The binder covers a surface of helices, strands and loops on the anti-sigma-F factor Fin from Alicyclobacillus, where nonpolar side chains lie among charged and polar ones. It is a 78-residue minibinder with two helices.

Target sequence: MRFEYVCRYCRQKIGAVENPRWSLGDAMERLGLHHLDPDHQQDVIRPREDQIEIQTVCDTCEQAVARHPELLLEGSIIQ

Starting design: SSSEAEKMSDEQIEEKIKKFEKKIENMKKRIEELEGKEGAEIVIHIYASYIRLHKYAIKFLEEVLEERRRERGGGENQ

Modelled complex:
């Protein structure tokens, strides 16, 4: 199974992990994703047709949000 | 759901700040529970990033309240 870390704002690929022998449960356990609270799992883990996306925030976008934090309140990014 | 801070009442802003502070506290506790565990580095990173984003939002909301207080109570004493 393939997991890809992607910035939720700019869609930049930050990294990937792939192991064809892993089930979803194996991968979640090895990547520690089962430690996310259920609300965060639903927000962070996004199934796609051929892989699973793990949504995070890249350094560039985090710096942009730090300079313009009103952007956090205009969307559904942090509720 | 678009929430423009300029359209929120002071009470709504204060409630949002308290909600964000609770989320930060909860995420900090999760990080403490995960420290040192093999394979938890990515989740710790995600929570640390979320904490920083919530802190930026709180700082902004506090600045909105401060500006409003200055404008309302800012009948200058002179």

All structures and effects on binding described here come from computation, not measurement. Each variant is built on the current lead and compared with it. Residues belong to the binder unless assigned to the target.

## Variant 1

What do S2D, K37M, A40L and Y47V do? Tyr47, on helix 2, rests against target Leu36 and His40 and hydrogen-bonds to that histidine and the target's Asp37 backbone. Ser2 grazes target Glu74, while Lys37 and Ala40 graze target His35.

Prediction: Computed binding is about unchanged, and the starting design remains the lead. Val47 loses the hydrogen bonds and most of the packing, and the other new residues make only light contact. Either the tyrosine is dispensable or the other substitutions offset its loss.

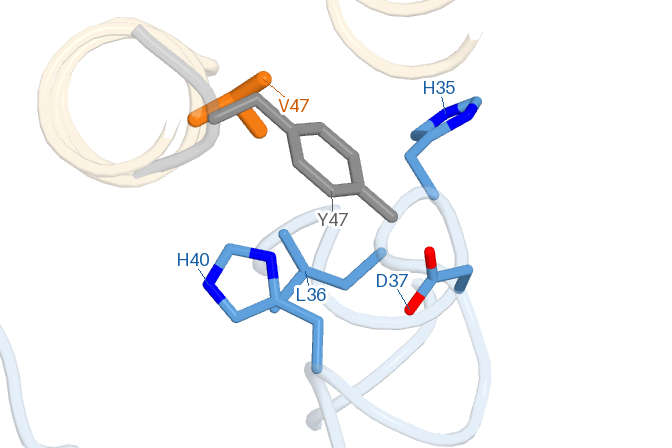
Y47V, with the old side chain gray, the new one orange, and target Leu36, Asp37 and His40 blue. Throughout, dashed lines are the polar contacts of just the one model drawn; the description keeps to bonds found in a majority of the models.

## Variant 2

How do A5L, S49N and R52M fare? On helix 2, Arg52 forms a salt bridge with target Glu62, and Ser49 brushes target Val57 and Glu62. Ala5, in the N-terminal loop, brushes target Leu73.

Prediction: The variant ranks lower and cannot be placed reliably on the target. Its contacts are unknown, but uncharged methionine cannot keep the salt bridge, a plausible cost.

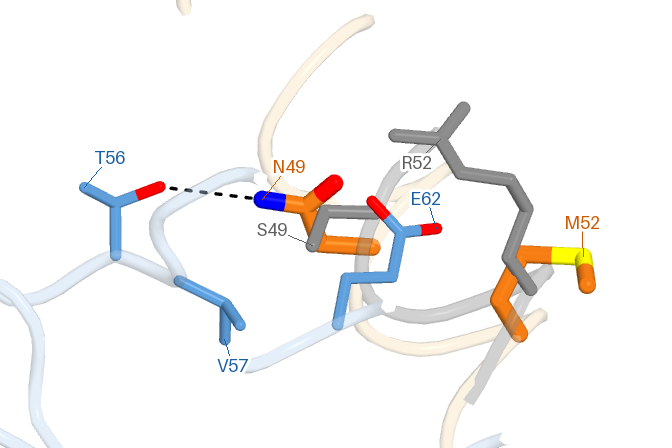
S49N and R52M beside target Thr56, Val57 and Glu62.

## Variant 3

What follows from Y50F and A57L on helix 2? Tyr50 hydrogen-bonds to target Arg8 and Asp43 and lies against target His40 and Val44. Ala57 contacts target Leu72.

Prediction: Computed binding goes up, making this the current lead. Phe50 keeps the packing without the hydrogen bonds, and Leu57 reaches target Pro69, Leu72 and Leu73. Met27 gains target His40, while Arg30 loses its salt bridge to target Asp37. Leucine's fuller coverage of a nonpolar patch may explain the gain, though neither substitution is tested alone.

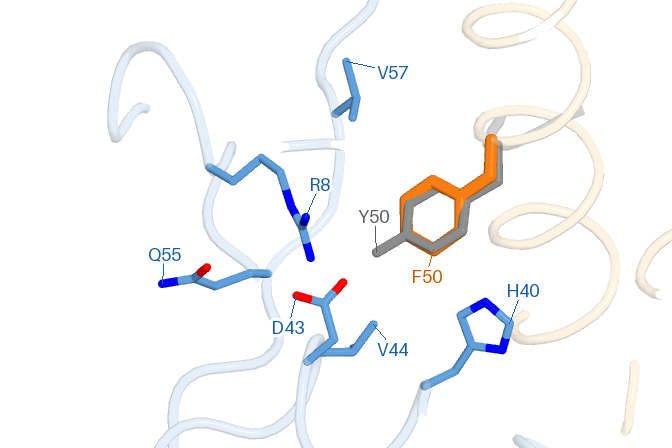
Y50F among target Arg8, His40, Asp43 and Val44.

## Variant 4

What happens with E32K, E35I and L53A? Leu53, on helix 2, sits against target Val57, Glu62, Val65 and Leu72. Glu32 on helix 1 and Glu35 in the following loop have no stable target partner.

Prediction: The predicted effect is negative. Ala53 only skims the target, and positions 32 and 35 remain uninvolved. The short side chain probably leaves a gap in the interface.

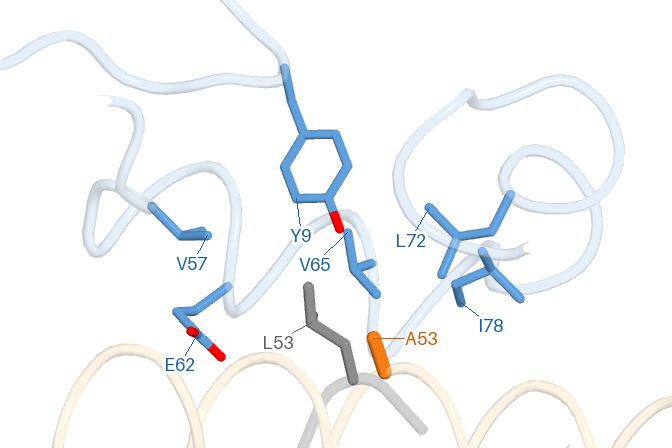
L53A facing target Val57, Glu62, Val65 and Leu72.

## Variant 5

Where do E4V, K19E, F20K and H45D leave the design? Glu4, in the N-terminal loop, contacts target Leu73 and Glu74. On the helices, Lys19 grazes target Gln79, while Phe20 and His45 make no lasting contact in the current lead.

Prediction: It ranks higher and takes the lead. Val4 touches target Leu73, and the other three have no steady partner. Removing a negative charge beside target Glu74 may help, but the contacts offer no clear explanation.

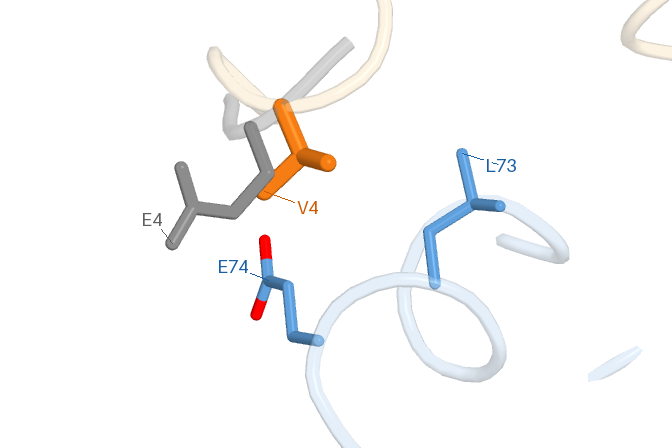
E4V next to target Leu73 and Glu74.

## Variant 6

What is the effect of K23L and Y47H? Lys23, on helix 1, contacts target Gln79. Tyr47 lies against target Leu36 and His40 and hydrogen-bonds to the target's Asp37 backbone.

Prediction: This is expected to be a weaker binder. His47 retains only target Leu36, and Leu23 disengages. Since valine at 47 is tolerated in variant 1, the lost tyrosine contacts may not be the whole cause.

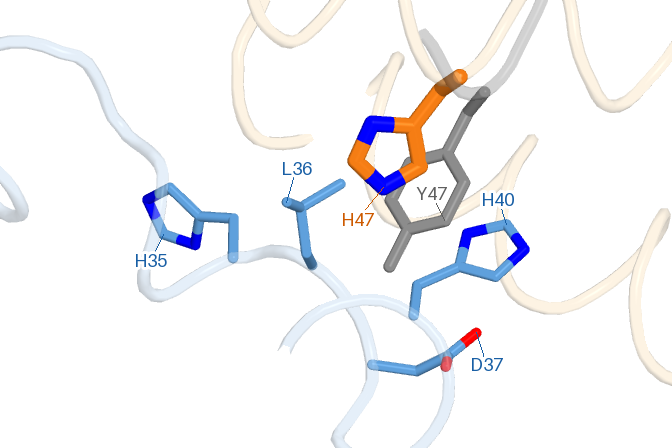
Y47H with target Leu36, Asp37 and His40.

## Variant 7

How does the design respond to A5E and L34S? Ala5 lightly touches target Leu73, and Leu34, at the end of helix 1, leans on target His35.

Prediction: Computed binding drops sharply, and the binder sits differently. Ser34 has no stable contact, and Glu5 grazes target Ala16. A lost leucine anchor or a charge beside nonpolar target Leu73 could each unsettle the original arrangement.

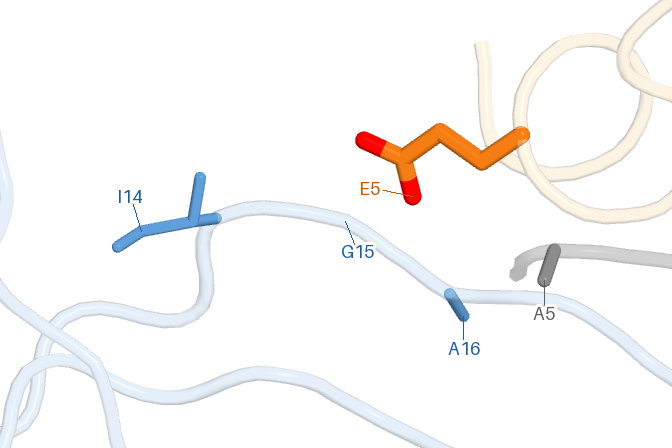
A5E near target Ala16, with the old binder overlaid on the new pose.

## Variant 8

What comes of V43F, Y56E and L57I on helix 2? Val43 contacts target His35 and Leu36, Tyr56 covers target Val65, Ala66 and Pro69, and Leu57 meets target Leu72 and Leu73.

Prediction: The variant is far inferior by the score, with no dependable model of the complex. Phenylalanine may crowd its site and glutamate may suit a nonpolar patch poorly, but the effects cannot be separated.

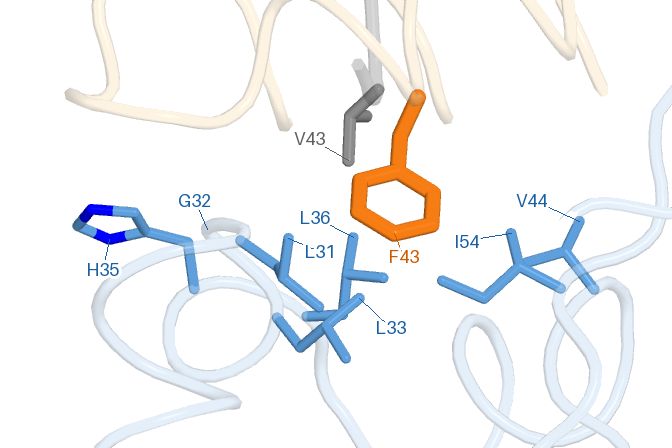
V43F amid target Leu33, His35 and Leu36.

## Variant 9

What about K37T and Y56R? Lys37, in the loop between the helices, skims target His35. Tyr56 spans target Val65, Ala66 and Pro69.

Prediction: The design ranks lower. Thr37 keeps its light contact, but Arg56 holds only target Ala66. A flexible, charged side chain probably covers this nonpolar surface less well than a ring.

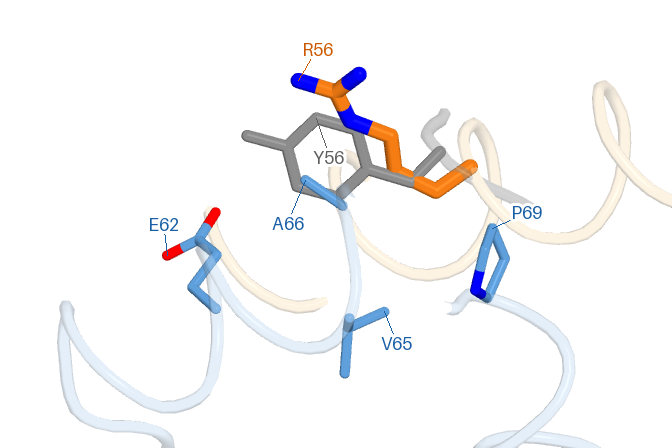
Y56R over target Val65, Ala66 and Pro69.

## Variant 10

How do A5V and S49R compare with the current lead? Ala5 has marginal contact with target Leu73, as does Ser49 with target Val57 and Glu62.

Prediction: The predicted effect is positive, and both are carried forward. Arg49 forms salt bridges with target Asp59 and Glu62 and hydrogen-bonds to the target's Val57 backbone. Val5 settles against target Leu73. Arginine's reach and charge likely suit the acidic pair, although valine may share the credit.

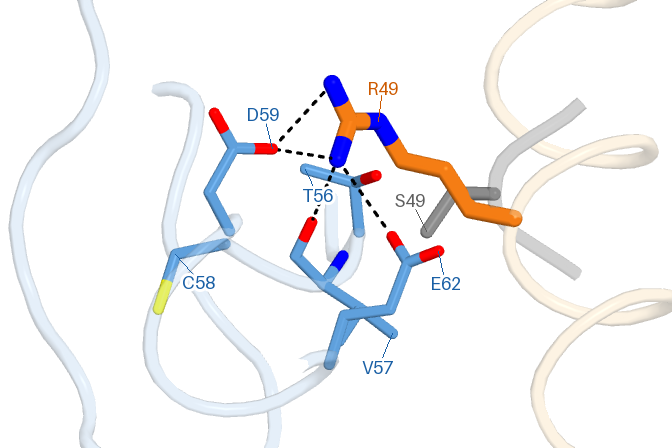
S49R beside target Val57, Asp59 and Glu62.

## Variant 11

What do R49V, F50K, R52E and L57I bring? Arg49 pairs with target Asp59 and Glu62, and Arg52 also with the latter. Phe50 contacts target Val57, and Leu57 covers target Pro69, Leu72 and Leu73.

Prediction: Computed binding goes down, and the binder shifts position. Lys50 takes over the acidic pair, Val49 and Glu52 face other parts of the target, and Ile57 loses contact. Removing both arginines plausibly disfavors the earlier placement.

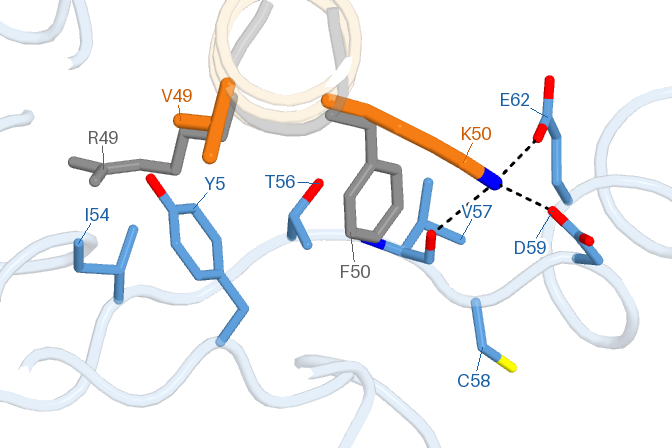
R49V and F50K near target Thr56, Asp59 and Glu62, with the old binder overlaid on the new pose.

## Variant 12

What results from V5L, L53A and F60Y? Val5 touches target Leu73, and Leu53 meets target Val57, Glu62 and Val65. Phe60, further along helix 2, rests on target Pro69 and Glu70.

Prediction: The result is inferior by the score. Leu5 and Tyr60 keep the same partners, whereas Ala53 only brushes target Val65 and Leu72. As in variant 4, lost bulk at 53 is the likely cause.

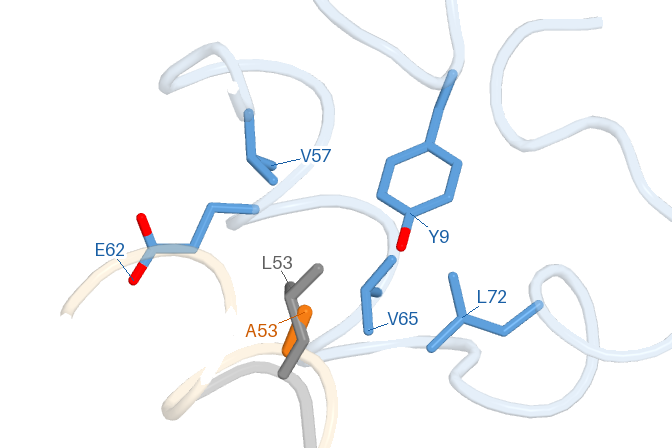
L53A with target Val57, Val65 and Leu72.

## Variant 13

How do I46L, R49V, Y56S and F60D on helix 2 play out? Ile46 grazes target Val44, Ile54 and Thr56, and Arg49 bridges the target's acidic pair. Tyr56 and Phe60 together cover target Val65, Ala66, Pro69 and Glu70.

Prediction: A much weaker binder is expected. Leu46 contacts target Thr56, but Val49 forms no salt bridges, Ser56 keeps only target Pro69, and Asp60 lies near target Glu70. Lost charge pairing, reduced coverage and repulsion probably add up.

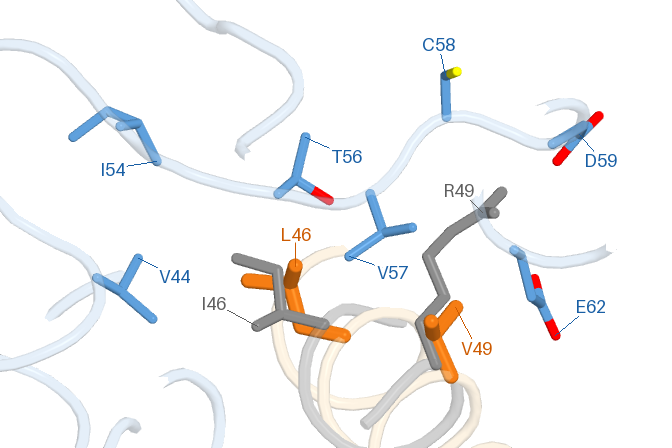
R49V and I46L near target Thr56, Val57, Asp59 and Glu62.

## Variant 14

What changes with V4G, V43A, I46L and Y56F? Val4 contacts target Leu73 and Glu74, and Val43 target His35 and Leu36. Ile46 skims the surface around target Thr56, and Tyr56 covers target Val65, Ala66 and Pro69.

Prediction: This variant ranks lower. Phe56 preserves the ring's contacts and Leu46 meets target Leu36 and Thr56, but Gly4 disengages and Ala43 loses target His35. Trimming the two valines may be responsible.

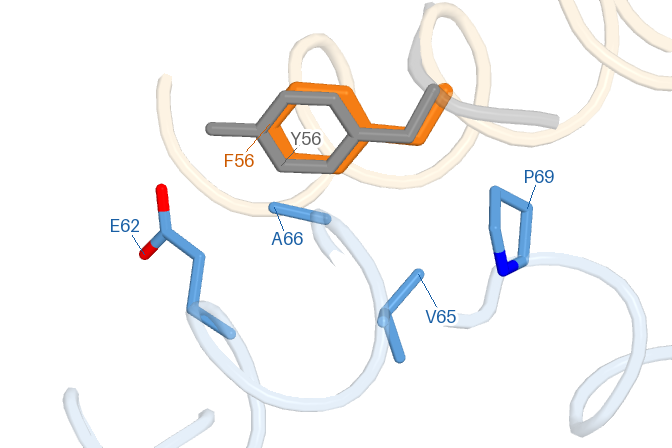
Y56F against target Val65, Ala66 and Pro69.

## Variant 15

Where do S3N, V5F, I42L and L57Y rank? Ser3 has no regular partner, Val5 touches target Leu73, and Ile42 on helix 2 touches target Tyr5. Leu57 covers target Pro69, Leu72 and Leu73.

Prediction: They rank below the current lead. Asn3 and Leu42 behave as their predecessors do, while Phe5 moves to target Glu70. Tyr57 hydrogen-bonds to target Glu74 but gives up target Pro69 and Leu72. The larger rings may fit poorly around target Leu73.

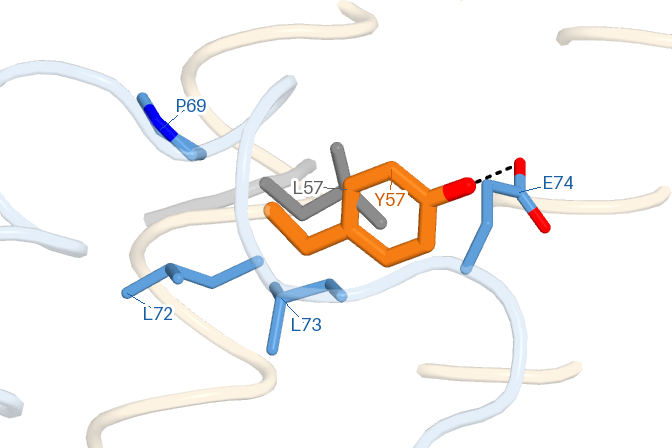
L57Y among target Pro69, Leu72, Leu73 and Glu74.

## Variant 16

What is expected of V5R, F50I, Y56Q and L57K? Val5 meets target Leu73, and Phe50 target Val57. Tyr56 and Leu57 cover the target's nonpolar patch between Val65 and Leu73.

Prediction: The predicted effect is strongly negative. Arg5 loses contact, Ile50 turns to target Ile78, and Gln56 retains only target Ala66. Lys57 still lies along target Leu72 and Leu73, hydrogen-bonding to the former's backbone. Several polar side chains together are probably a poor match for this patch.

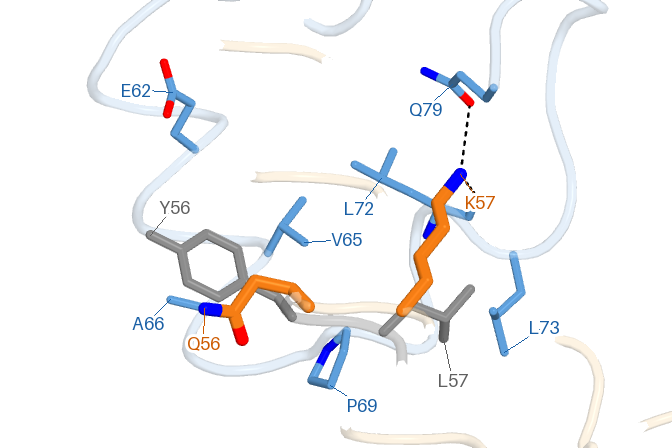
L57K and Y56Q near target Ala66, Pro69, Leu72 and Leu73.

## Variant 17

What do L53I and E76D do? Leu53 contacts target Val57, Glu62 and Val65. Glu76, in the C-terminal loop, has no steady partner.

Prediction: The ranking is about level, so neither is kept. Ile53 adds target Leu72, while Tyr56 loses target Pro69. Isoleucine appears to supply much the same nonpolar bulk as leucine.

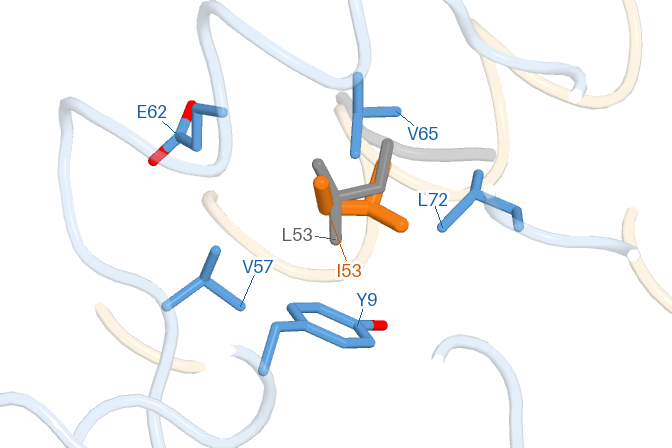
L53I beside target Val57, Glu62, Val65 and Leu72.

## Variant 18

How do K28E, L53I and I58V fare? Leu53 again starts against target Val57, Glu62 and Val65. Neither Lys28 on helix 1 nor Ile58 on helix 2 consistently touches the target.

Prediction: The variant is superior by the score and becomes the lead. Ile53 adds target Tyr9 and Leu72, and Phe50 gains target Gln55, while Glu28 and Val58 stay out of the interface. Because L53I brings no gain in variant 17, these two may help indirectly, though the contacts do not show how.

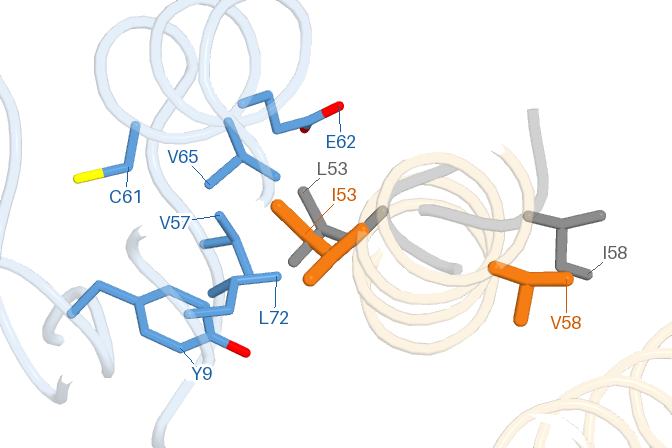
L53I and I58V with target Tyr9, Val57, Val65 and Leu72.

## What this target wants

Variant 18 is the best design overall and ranks far above the start in predicted binding. It carries E4V, A5V, K19E, F20K, K28E, H45D, S49R, Y50F, L53I, A57L and I58V.

Final design: SSSVVEKMSDEQIEEKIKEKEKKIENMEKRIEELEGKEGAEIVIDIYARFIRIHKYLVKFLEEVLEERRRERGGGENQ

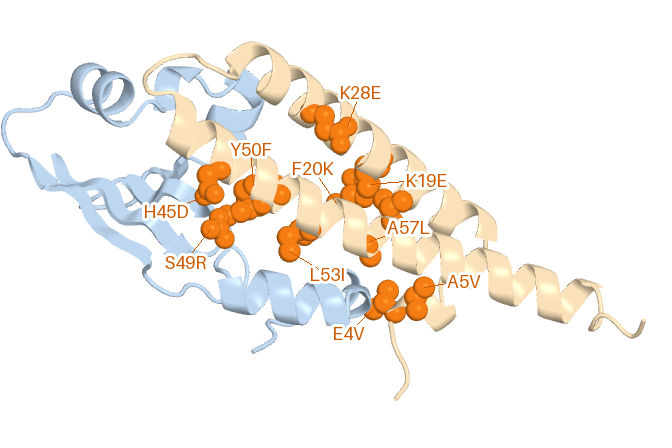
The final complex, with the target pale blue, the binder pale orange and side chains that differ from the start as orange spheres.

The predictions favor an interface carried by helix 2, although grouped substitutions make each position's role an inference. Arginines at 49 and 52 complement the acidic site formed by target Asp59 and Glu62. Beside them, Phe50 and a leucine or isoleucine at 53 pack around target Val57. Aromatic rings at 56 and 60, leucine at 57 and valines at 4 and 5 cover the largely nonpolar surface from target Val65 to Leu73. At the other end, Arg30, Leu34, Val43 and Tyr47 hold the region around target His35 and Leu36, with the tyrosine replaceable in one combination.

The predictions disfavor combinations that shrink positions 34, 43 or 53, remove the arginines at 49 or 52, put charged or nonaromatic polar side chains at 5, 56 or 57, or place an acid at 60 beside target Glu70. Extra bulk also calls for care, since variants with an aromatic ring at 5, 43 or 57 rank lower.